Editing a nanobody against an acyl carrier protein

The target is an acyl carrier protein from Actinomycetes: MAVEVSADQVRDAVKAYLGRFLDDMDGMEDVDLISGGLLDSLVAVQLIDFIQNRFGVTVDDEDLEIANFDSVNRVVAFVERKRGRA

The starting nanobody, numbered sequentially along its chain: QVKLEESGGGSVQTGGSLRLTCAASGRTFGSYDMGWFRQAPGKEREFVSGISKDGGYMGYADSVKGRFTISRDNAKNTVDLQMNSLKPEDTAIYYCAAIEIVRGGPRLRLYIYWGQGTQVTVSS

Backbone model:
């Protein structure tokens, strides 16, 4: 329960941030954003910057696979995985 | 591989302007999205501005929006960052970055190629 609420807070923040680049994020939590052509590599680096600063996580060179960031839910899972070590 | 060299850094007073230039070596410059990042002492490196490979999209961090302007010249292999209305909090080392997504084995990967950085100091 507590983990699910925390994941929902991360998801809401990520959706709000991506709203800068996309019109409507409702129902798009599993849509492939980068590989699906909606966002490019420039937005990917901005997203990575956002999650590092907003959630205090470090994105290492090993983490730079697009799959880690390719949808809202993938980003949430990545952030939770990195924060669970803090 | 792509090599990046920043220039145009220096010291200015609050309210002043500077123009940073990033010169790239390599015939593939037009295939990269380009960005400027900065790192102030004791802080993490942060995104400042970026421009798509075709120049059709330009992004700015909220802290610099309206004050900084990014542009690129693919004929000269350069990216510029015009910085106006500078503030002490803009003091940092500014890094140019070339950005691409490349399939690395069975999966897509993000690659970021960094310049050496140029110091910008804004005094009050």
């Amino acid at each position: 329960m507590a983990v699910e609420v925390s994941a929902d807070q991360v998801r809401d923040a990520v959706k709000a941030y991506l709203g800068r680049f996309l019109d409507d994020m409702d129902g798009m939590e599993d849509v492939d954003l980068i590989s699906g052509g909606l966002l490019d590599s420039l937005v990917a680096v901005q997203l990575i910057d956002f999650i590092q600063n907003r959630f205090g996580v470090t994105v290492d060179d090993e983490d730079l696979e697009i799959a880690n960031f390719d949808s809202v839910n993938r980003v949430v899972a990545f952030v939770e995985r990195k924060r669970g070590r803090a | 591989q792509v090599k990046l060299e920043e220039s145009g850094g220096g010291s200015v007073q609050t309210g002043g302007s500077l123009r940073l230039t990033c010169a790239a070596s390599g015939r593939t410059f037009g295939s990269y999205d380009m960005g400027w990042f900065r790192q102030a002492p004791g802080k993490e490196r942060e995104f400042v501005s970026g421009i798509s490979k075709d120049g059709g999209y330009m992004g700015y961090a909220d802290s610099v929006k309206g004050r900084f302007t990014i542009s690129r010249d693919n004929a000269k292999n350069t990216v510029d960052l015009q910085m106006n209305s500078l503030k002490p909090e803009d003091t940092a080392i500014y890094y140019c970055a070339a950005i691409e997504i490349v399939r690395g084995g069975p999966r897509l990967r993000l690659y970021i190629y960094w310049g050496q950085g140029t110091q910008v100091t804004v005094s009050s």

Every structure and every change in binding here is computed, not measured.

1. Q: Do G50Y and I112V undermine what the starting design already does well against the target? A: Yes, predicted binding is far weaker. Originally, binder G50 in CDR2 only grazes target L42, and binder I112 in CDR3 grazes target V45. The variant cannot be placed reliably on the target. Tyrosine may be too bulky for the glycine's space, though the edits are not tested separately. Neither is kept.

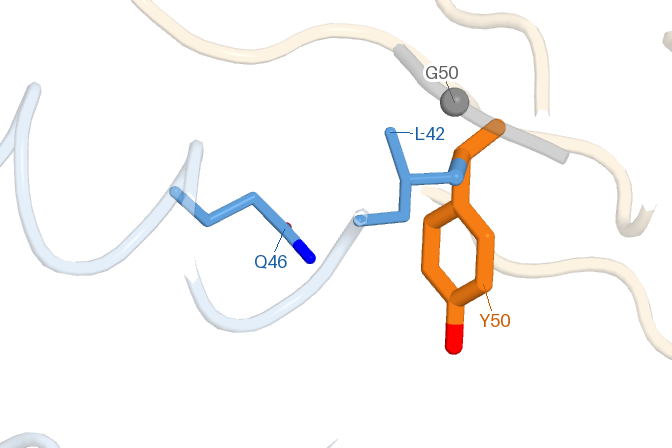
G50Y beside target L42 and Q46, with the old residue gray, the new one orange and the target's residues blue. Only one of the repeated predictions is pictured each time, with dashes for its possible hydrogen bonds; the description keeps to bonds found in a majority of the models.

2. Q: Do I51T and I101V impair binding to the target? A: Yes, modelled binding is impaired, and both are dropped. Binder residue 51 brushes target L42 either way, and valine at 101 rests against target S41 and I66 as isoleucine does. The contacts do not explain the loss.

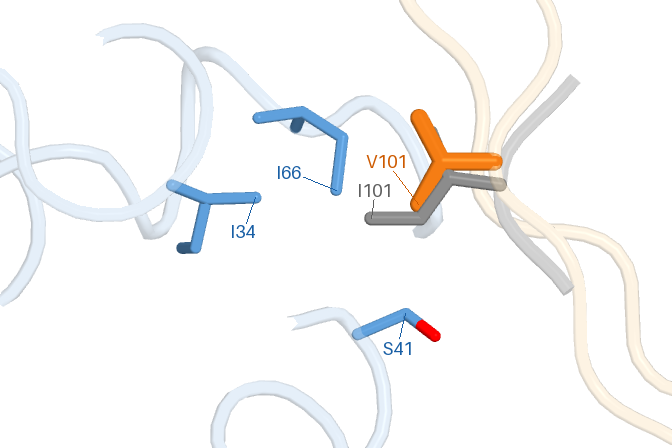
I101V with target I34, S41 and I66.

3. Q: True or false: Y57V with L110N would boost affinity for the target. A: False; predicted affinity falls steeply, so the starting design stands. Binder Y57 normally lies against target L42, while binder L110 nestles among target S41, V45 and L64 and forms a backbone hydrogen bond with L64. No dependable pose emerges for the variant. Polar asparagine probably suits this largely hydrophobic patch poorly, and valine may offer too little surface to replace a ring.

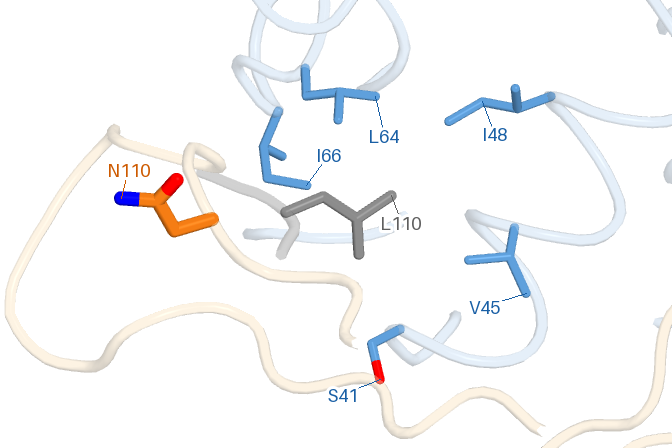
L110N laid onto the earlier design's pose, with target S41, V45, I48, L64 and I66.

4. Q: Assess whether Y57W with L108V damages binding. A: It doesn't; computed binding is stable. Tryptophan still covers target L42, and valine keeps the packing and backbone hydrogen bond with target I66 while losing S35. Among other shifts, binder R45 gains a salt bridge to target D49 as binder D62 loses one to target R20. These changes may cancel out, and the edits are not kept.

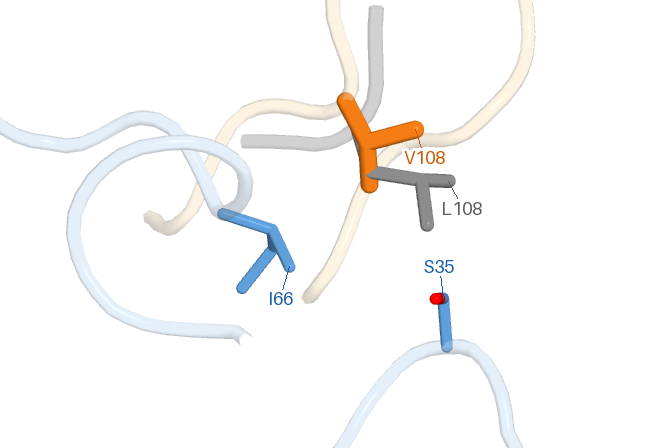
L108V with target S35 and I66.

5. Q: In your view, do D33N and I99L make the binder stick better? A: Yes, they improve predicted binding. Binder D33 in CDR1 sits near target D40, another negative charge. Neutral asparagine hydrogen-bonds to D40 instead, while still bonding to target S41 and lying against L42. In CDR3, leucine at 99 adds target L42 to the existing contacts with S41 and V45. Less repulsion and fuller packing could each contribute. Both edits enter the best design so far.

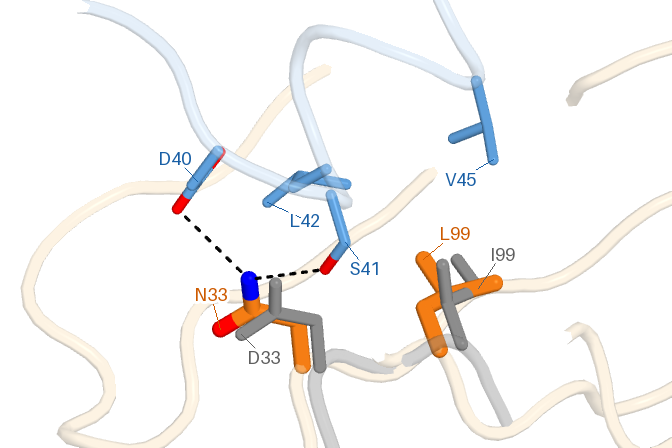
D33N and I99L with target D40, S41, L42 and V45.

6. Q: Compared with the best design so far, does the version with G56S and Y111V bind better? A: No, expected binding is on a par. Neither binder position makes a lasting contact with the target before or after, which probably explains the tie. Neither edit is carried forward.

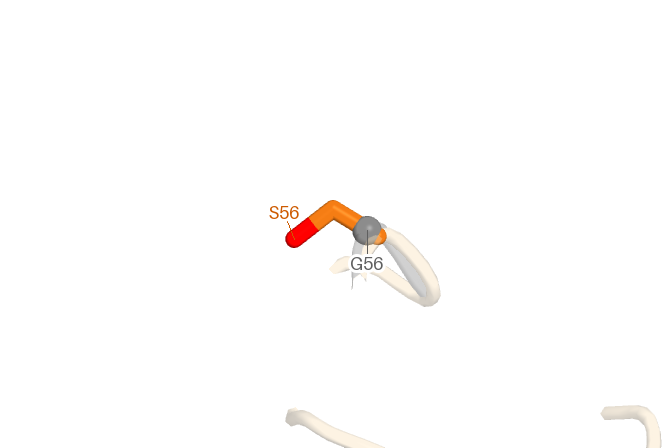
G56S, with no target residue near enough to be drawn.

7. Q: Do G59N and R109H undermine the best design so far? A: Yes, modelled binding weakens, and both are discarded. Binder R109 forms a salt bridge and a hydrogen bond with target D61 and leans on L64 and E65, whereas histidine keeps only L64. Asparagine at 59 turns a glancing contact with target Q46 into a hydrogen bond, but binder F47 and Y57 lose their packing against target V45 and F21, respectively. Either edit could be responsible.

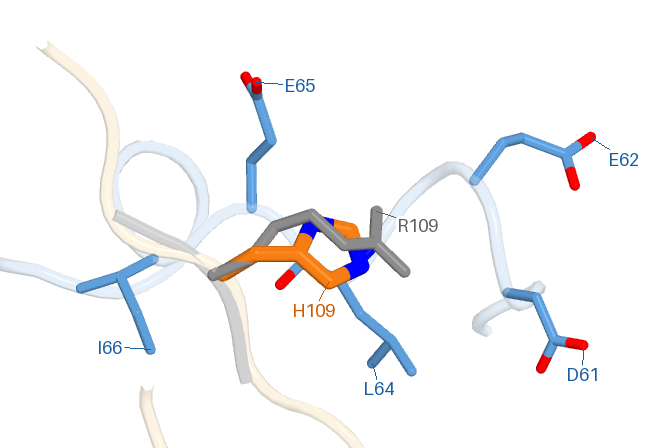
R109H with target D61, E62, L64, E65 and I66.

8. Q: Do G50W and L99S impair binding? A: Yes, severely in the prediction, so neither stays. The variant has no trustworthy pose to inspect. Small, polar serine probably cannot replace leucine against target S41, L42 and V45, and tryptophan may crowd target L42 where glycine only skims it.

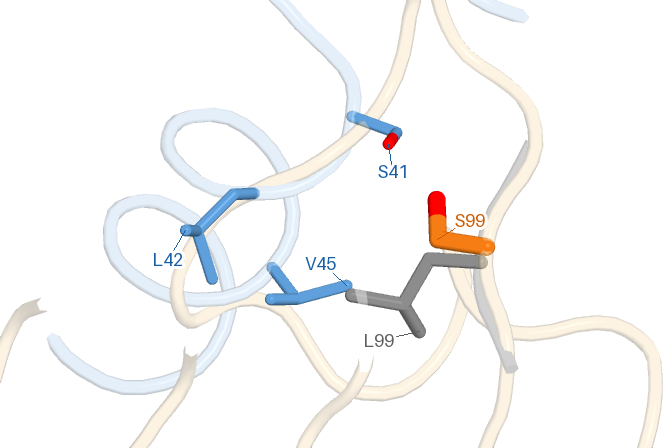
L99S laid onto the earlier design's pose, with target S41, L42 and V45.

9. Q: True or false: N33R with R107T would raise affinity. A: False; expected affinity drops sharply, and the pair is rejected. Binder N33 hydrogen-bonds to target D40 and S41, and binder R107 forms a salt bridge with target E65, but the variant's pose is too uncertain to read. Arginine may be too long for position 33, even with a charge that complements target D40. The threonine's share of the loss is unknown.

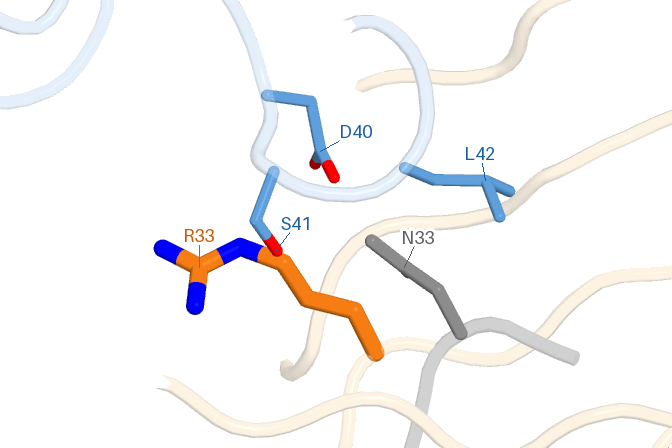
N33R with target D40, S41 and L42.

10. Q: Assess whether L108D with R109G harms binding. A: It doesn't; predicted binding holds steady, though the edits are not adopted. Aspartate gives up packing against target S35 and I66, glycine gives up the bonds to target D61, and binder R107 loses its salt bridge. However, binder residue 108 keeps its backbone hydrogen bond to target I66, and binder L99 and I101 gain contacts. This suggests that the backbone matters more here than these two side chains.

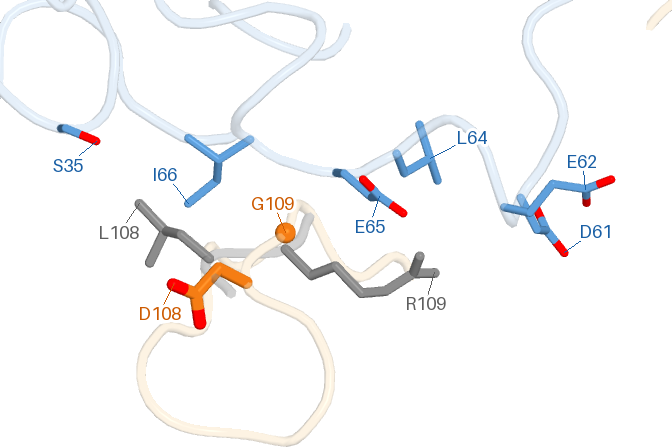
R109G and L108D with target S35, D61, L64, E65 and I66.

11. Q: Would you expect Y57R and L99R to make the binder stick better? A: No, computed binding is far worse, and both are dropped. Binder R57 forms a salt bridge with target D40, and binder R99 forms one with target D49. Yet the pose shifts, residue 99 leaves target S41 and L42, and binder F37 and F47 come away from target V45. The new charge pairs apparently cannot make up for the disrupted packing.

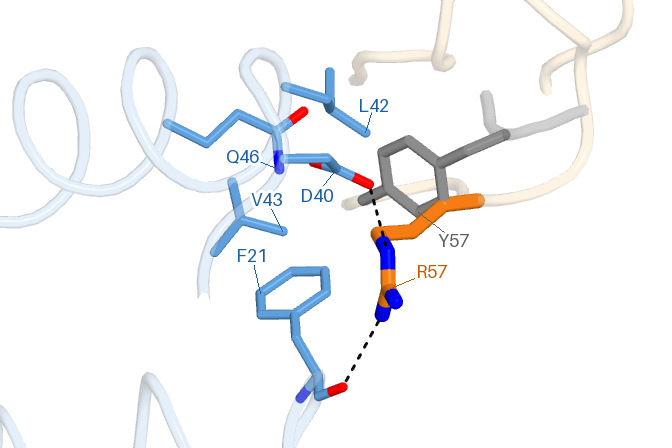
Y57R with target F21, D40, L42, V43 and Q46.

12. Q: Next to the best design so far, has the version with S52E and I112V improved binding? A: No, the two are predicted to bind about equally, so nothing changes. Binder residue 52 trades a faint contact with target L42 for a negative charge near target D40, with no evident net penalty. Valine at 112 still brushes target V45, though no longer L64.

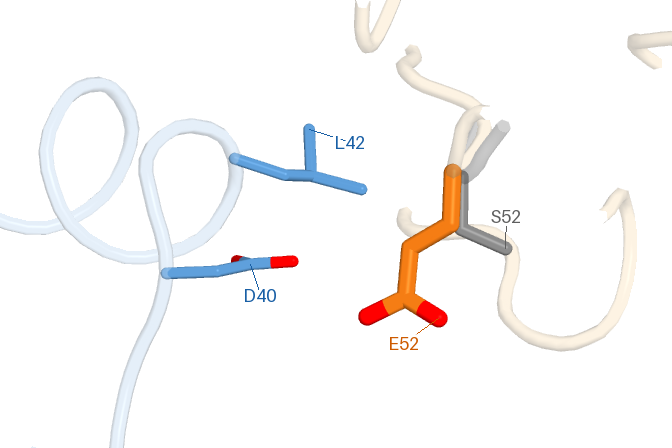
S52E with target D40 and L42.

13. Q: Do L108K and I112G undermine what the binder already does well? A: Yes, modelled binding is much weaker, and neither is retained. Lysine loses target S35 but keeps the packing and backbone bond with I66, while glycine loses the light contacts with target V45 and L64. Farther off, binder F47 loses its hydrogen bond to target D49, and binder D62 its salt bridge to target R20. Since position 108 tolerates other edits, a loop loosened by glycine is one plausible cause.

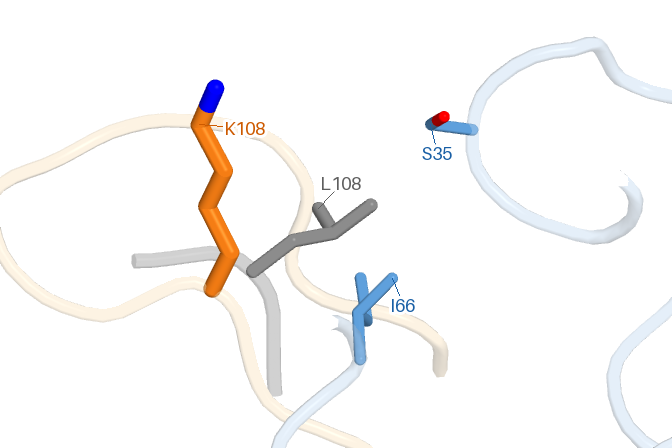
L108K with target S35 and I66.

14. Q: Do G50I and L110K impair this binder's hold on the target? A: Yes, predicted binding suffers badly, and both are set aside. No reliable pose is found. Lysine would bring a charge to where leucine meets target V45 and L64, and isoleucine would add bulk beside target L42. Either could spoil the fit.

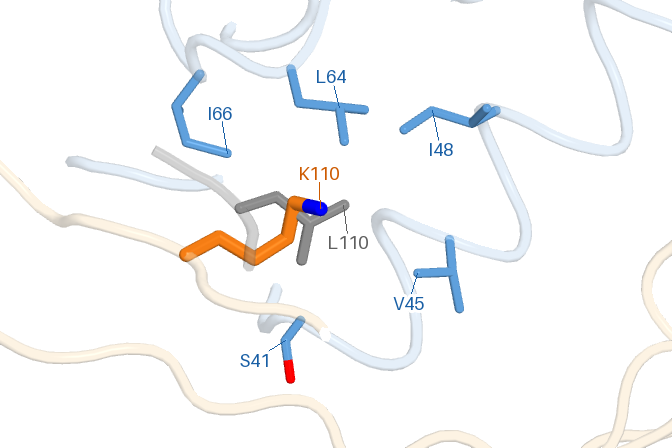
L110K laid onto the earlier design's pose, with target S41, V45, I48, L64 and I66.

15. Q: True or false: Y57R with L99E would boost affinity. A: False; computed affinity is far lower, so the pair is dropped. Binder R57 again pairs with target D40, and again the pose shifts. Glutamate at 99 only grazes target S41, giving up leucine's packing against target L42 and V45. Both charges fare poorly at 99, suggesting a need for a hydrophobic residue, although Y57R accompanies each.

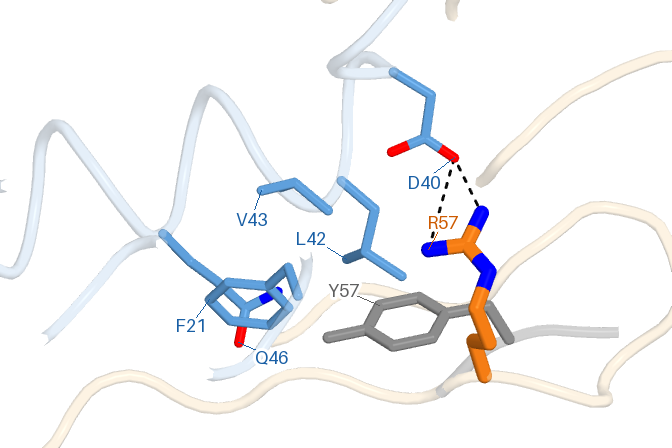
Y57R with target F21, D40, L42, V43 and Q46.

16. Q: Assess whether N33S with I101A damages binding. A: It does; the predicted loss is large, and neither edit is kept. The variant's placement is uncertain. Serine may fall short of asparagine's hydrogen bonds to target D40 and S41, and alanine may leave a gap where isoleucine meets target S41 and I66.

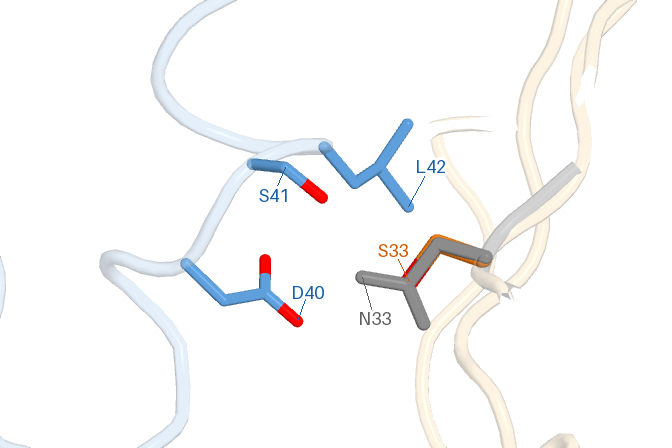
N33S with target D40, S41 and L42.

17. Q: Do you think I51V and L99R help the binder stick? A: No, modelled binding is far worse, with no credible pose, and both are discarded. Binder I51 hardly reaches target L42, whereas binder L99 sits against target S41, L42 and V45. Putting a charge on that patch is the likelier cause, in line with the earlier polar edits at 99.

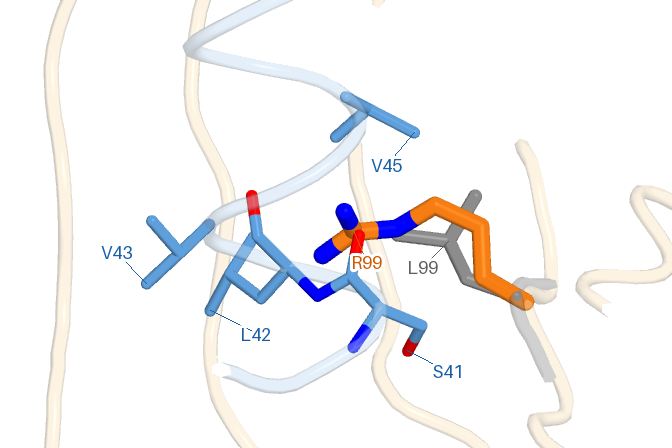
L99R laid onto the earlier design's pose, with target S41, L42, V43 and V45.

18. Q: Compared with the best design so far, does the version with P106G and R107I bind better? A: Yes, predicted binding improves, and both edits are carried forward. Binder residue 106 has no stable target contact in either form. Isoleucine at 107 still lies against target E65 but loses the salt bridge, and binder Y57 loses target F21. The contacts do not explain the gain, though replacing proline may let CDR3 settle more comfortably.

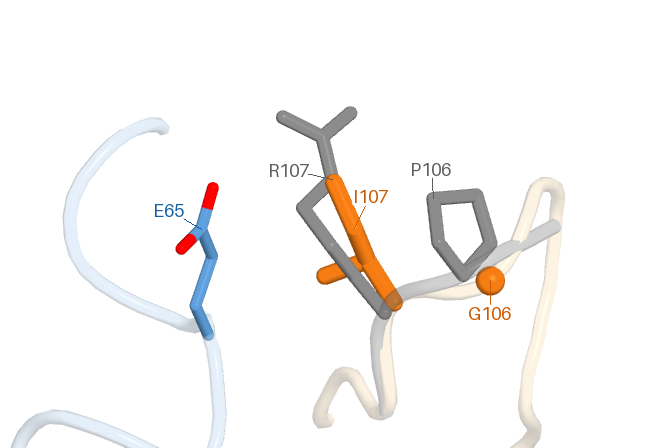
R107I and P106G with target E65.

19. Q: Do G59D and L110I undermine the best design so far? A: Yes, expected binding declines, so neither is kept. Isoleucine preserves the backbone bond to target L64 but packs against target I66 instead of S41, V45 and L64, and binder F47 also loses target V45. Aspartate at 59, like glycine, makes only glancing contacts. Leucine's shape may matter at 110, although G59D could share the blame.

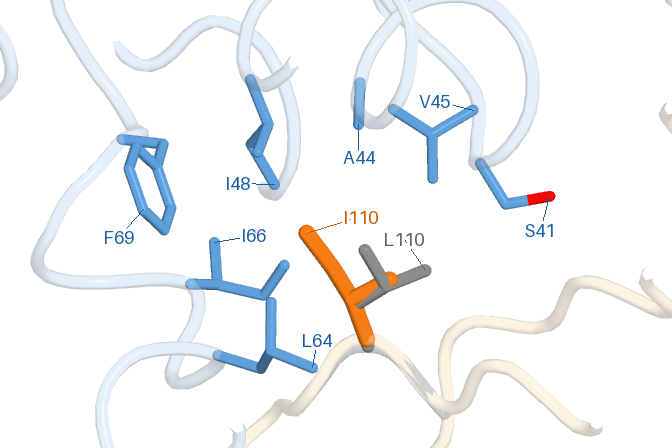
L110I with target S41, V45, I48, L64 and I66.

The best design overall carries D33N, I99L, P106G and R107I. It has a confidently modelled interface and is predicted to bind far better than the starting design.

Its sequence is: QVKLEESGGGSVQTGGSLRLTCAASGRTFGSYNMGWFRQAPGKEREFVSGISKDGGYMGYADSVKGRFTISRDNAKNTVDLQMNSLKPEDTAIYYCAALEIVRGGGILRLYIYWGQGTQVTVSS

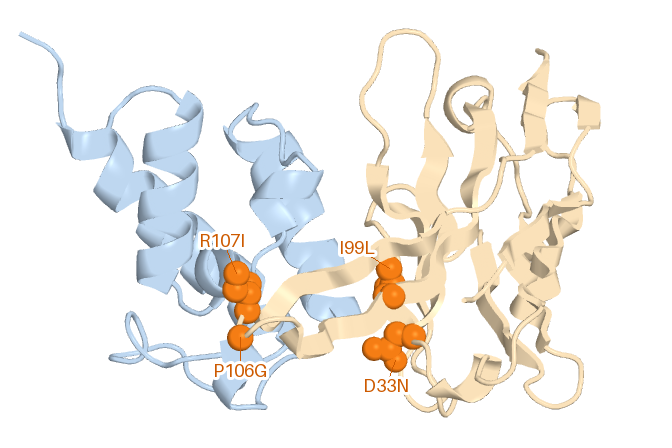
The whole final complex, with the target pale blue, the binder pale orange and the side chains that differ from the start as orange spheres.

Against this target, the predictions favor hydrophobic cover over the helical patch formed by target S41, L42 and V45 and over nearby L64 and I66. The binder supplies it with leucines at 99 and 110, isoleucine at 101, the framework rings F37 and F47, and an aromatic residue at 57. Beside target D40, they favor a compact, neutral hydrogen-bonding residue, asparagine, at binder position 33.

They also favor keeping the backbone hydrogen bonds from binder 108 and 110 to target I66 and L64. Binder side chains from 106 to 109 have more freedom, and glycine at 106 with isoleucine at 107 is the best combination tried there.

Because the edits come in pairs, the warnings about single positions are inferences. The predictions argue against bulk at binder 50, replacing the glycine at 59, shrinking 101, placing glycine at 112, and putting polar or charged residues at 99 or 110. Acidic as this site is, they favor preserving its packing over adding salt bridges.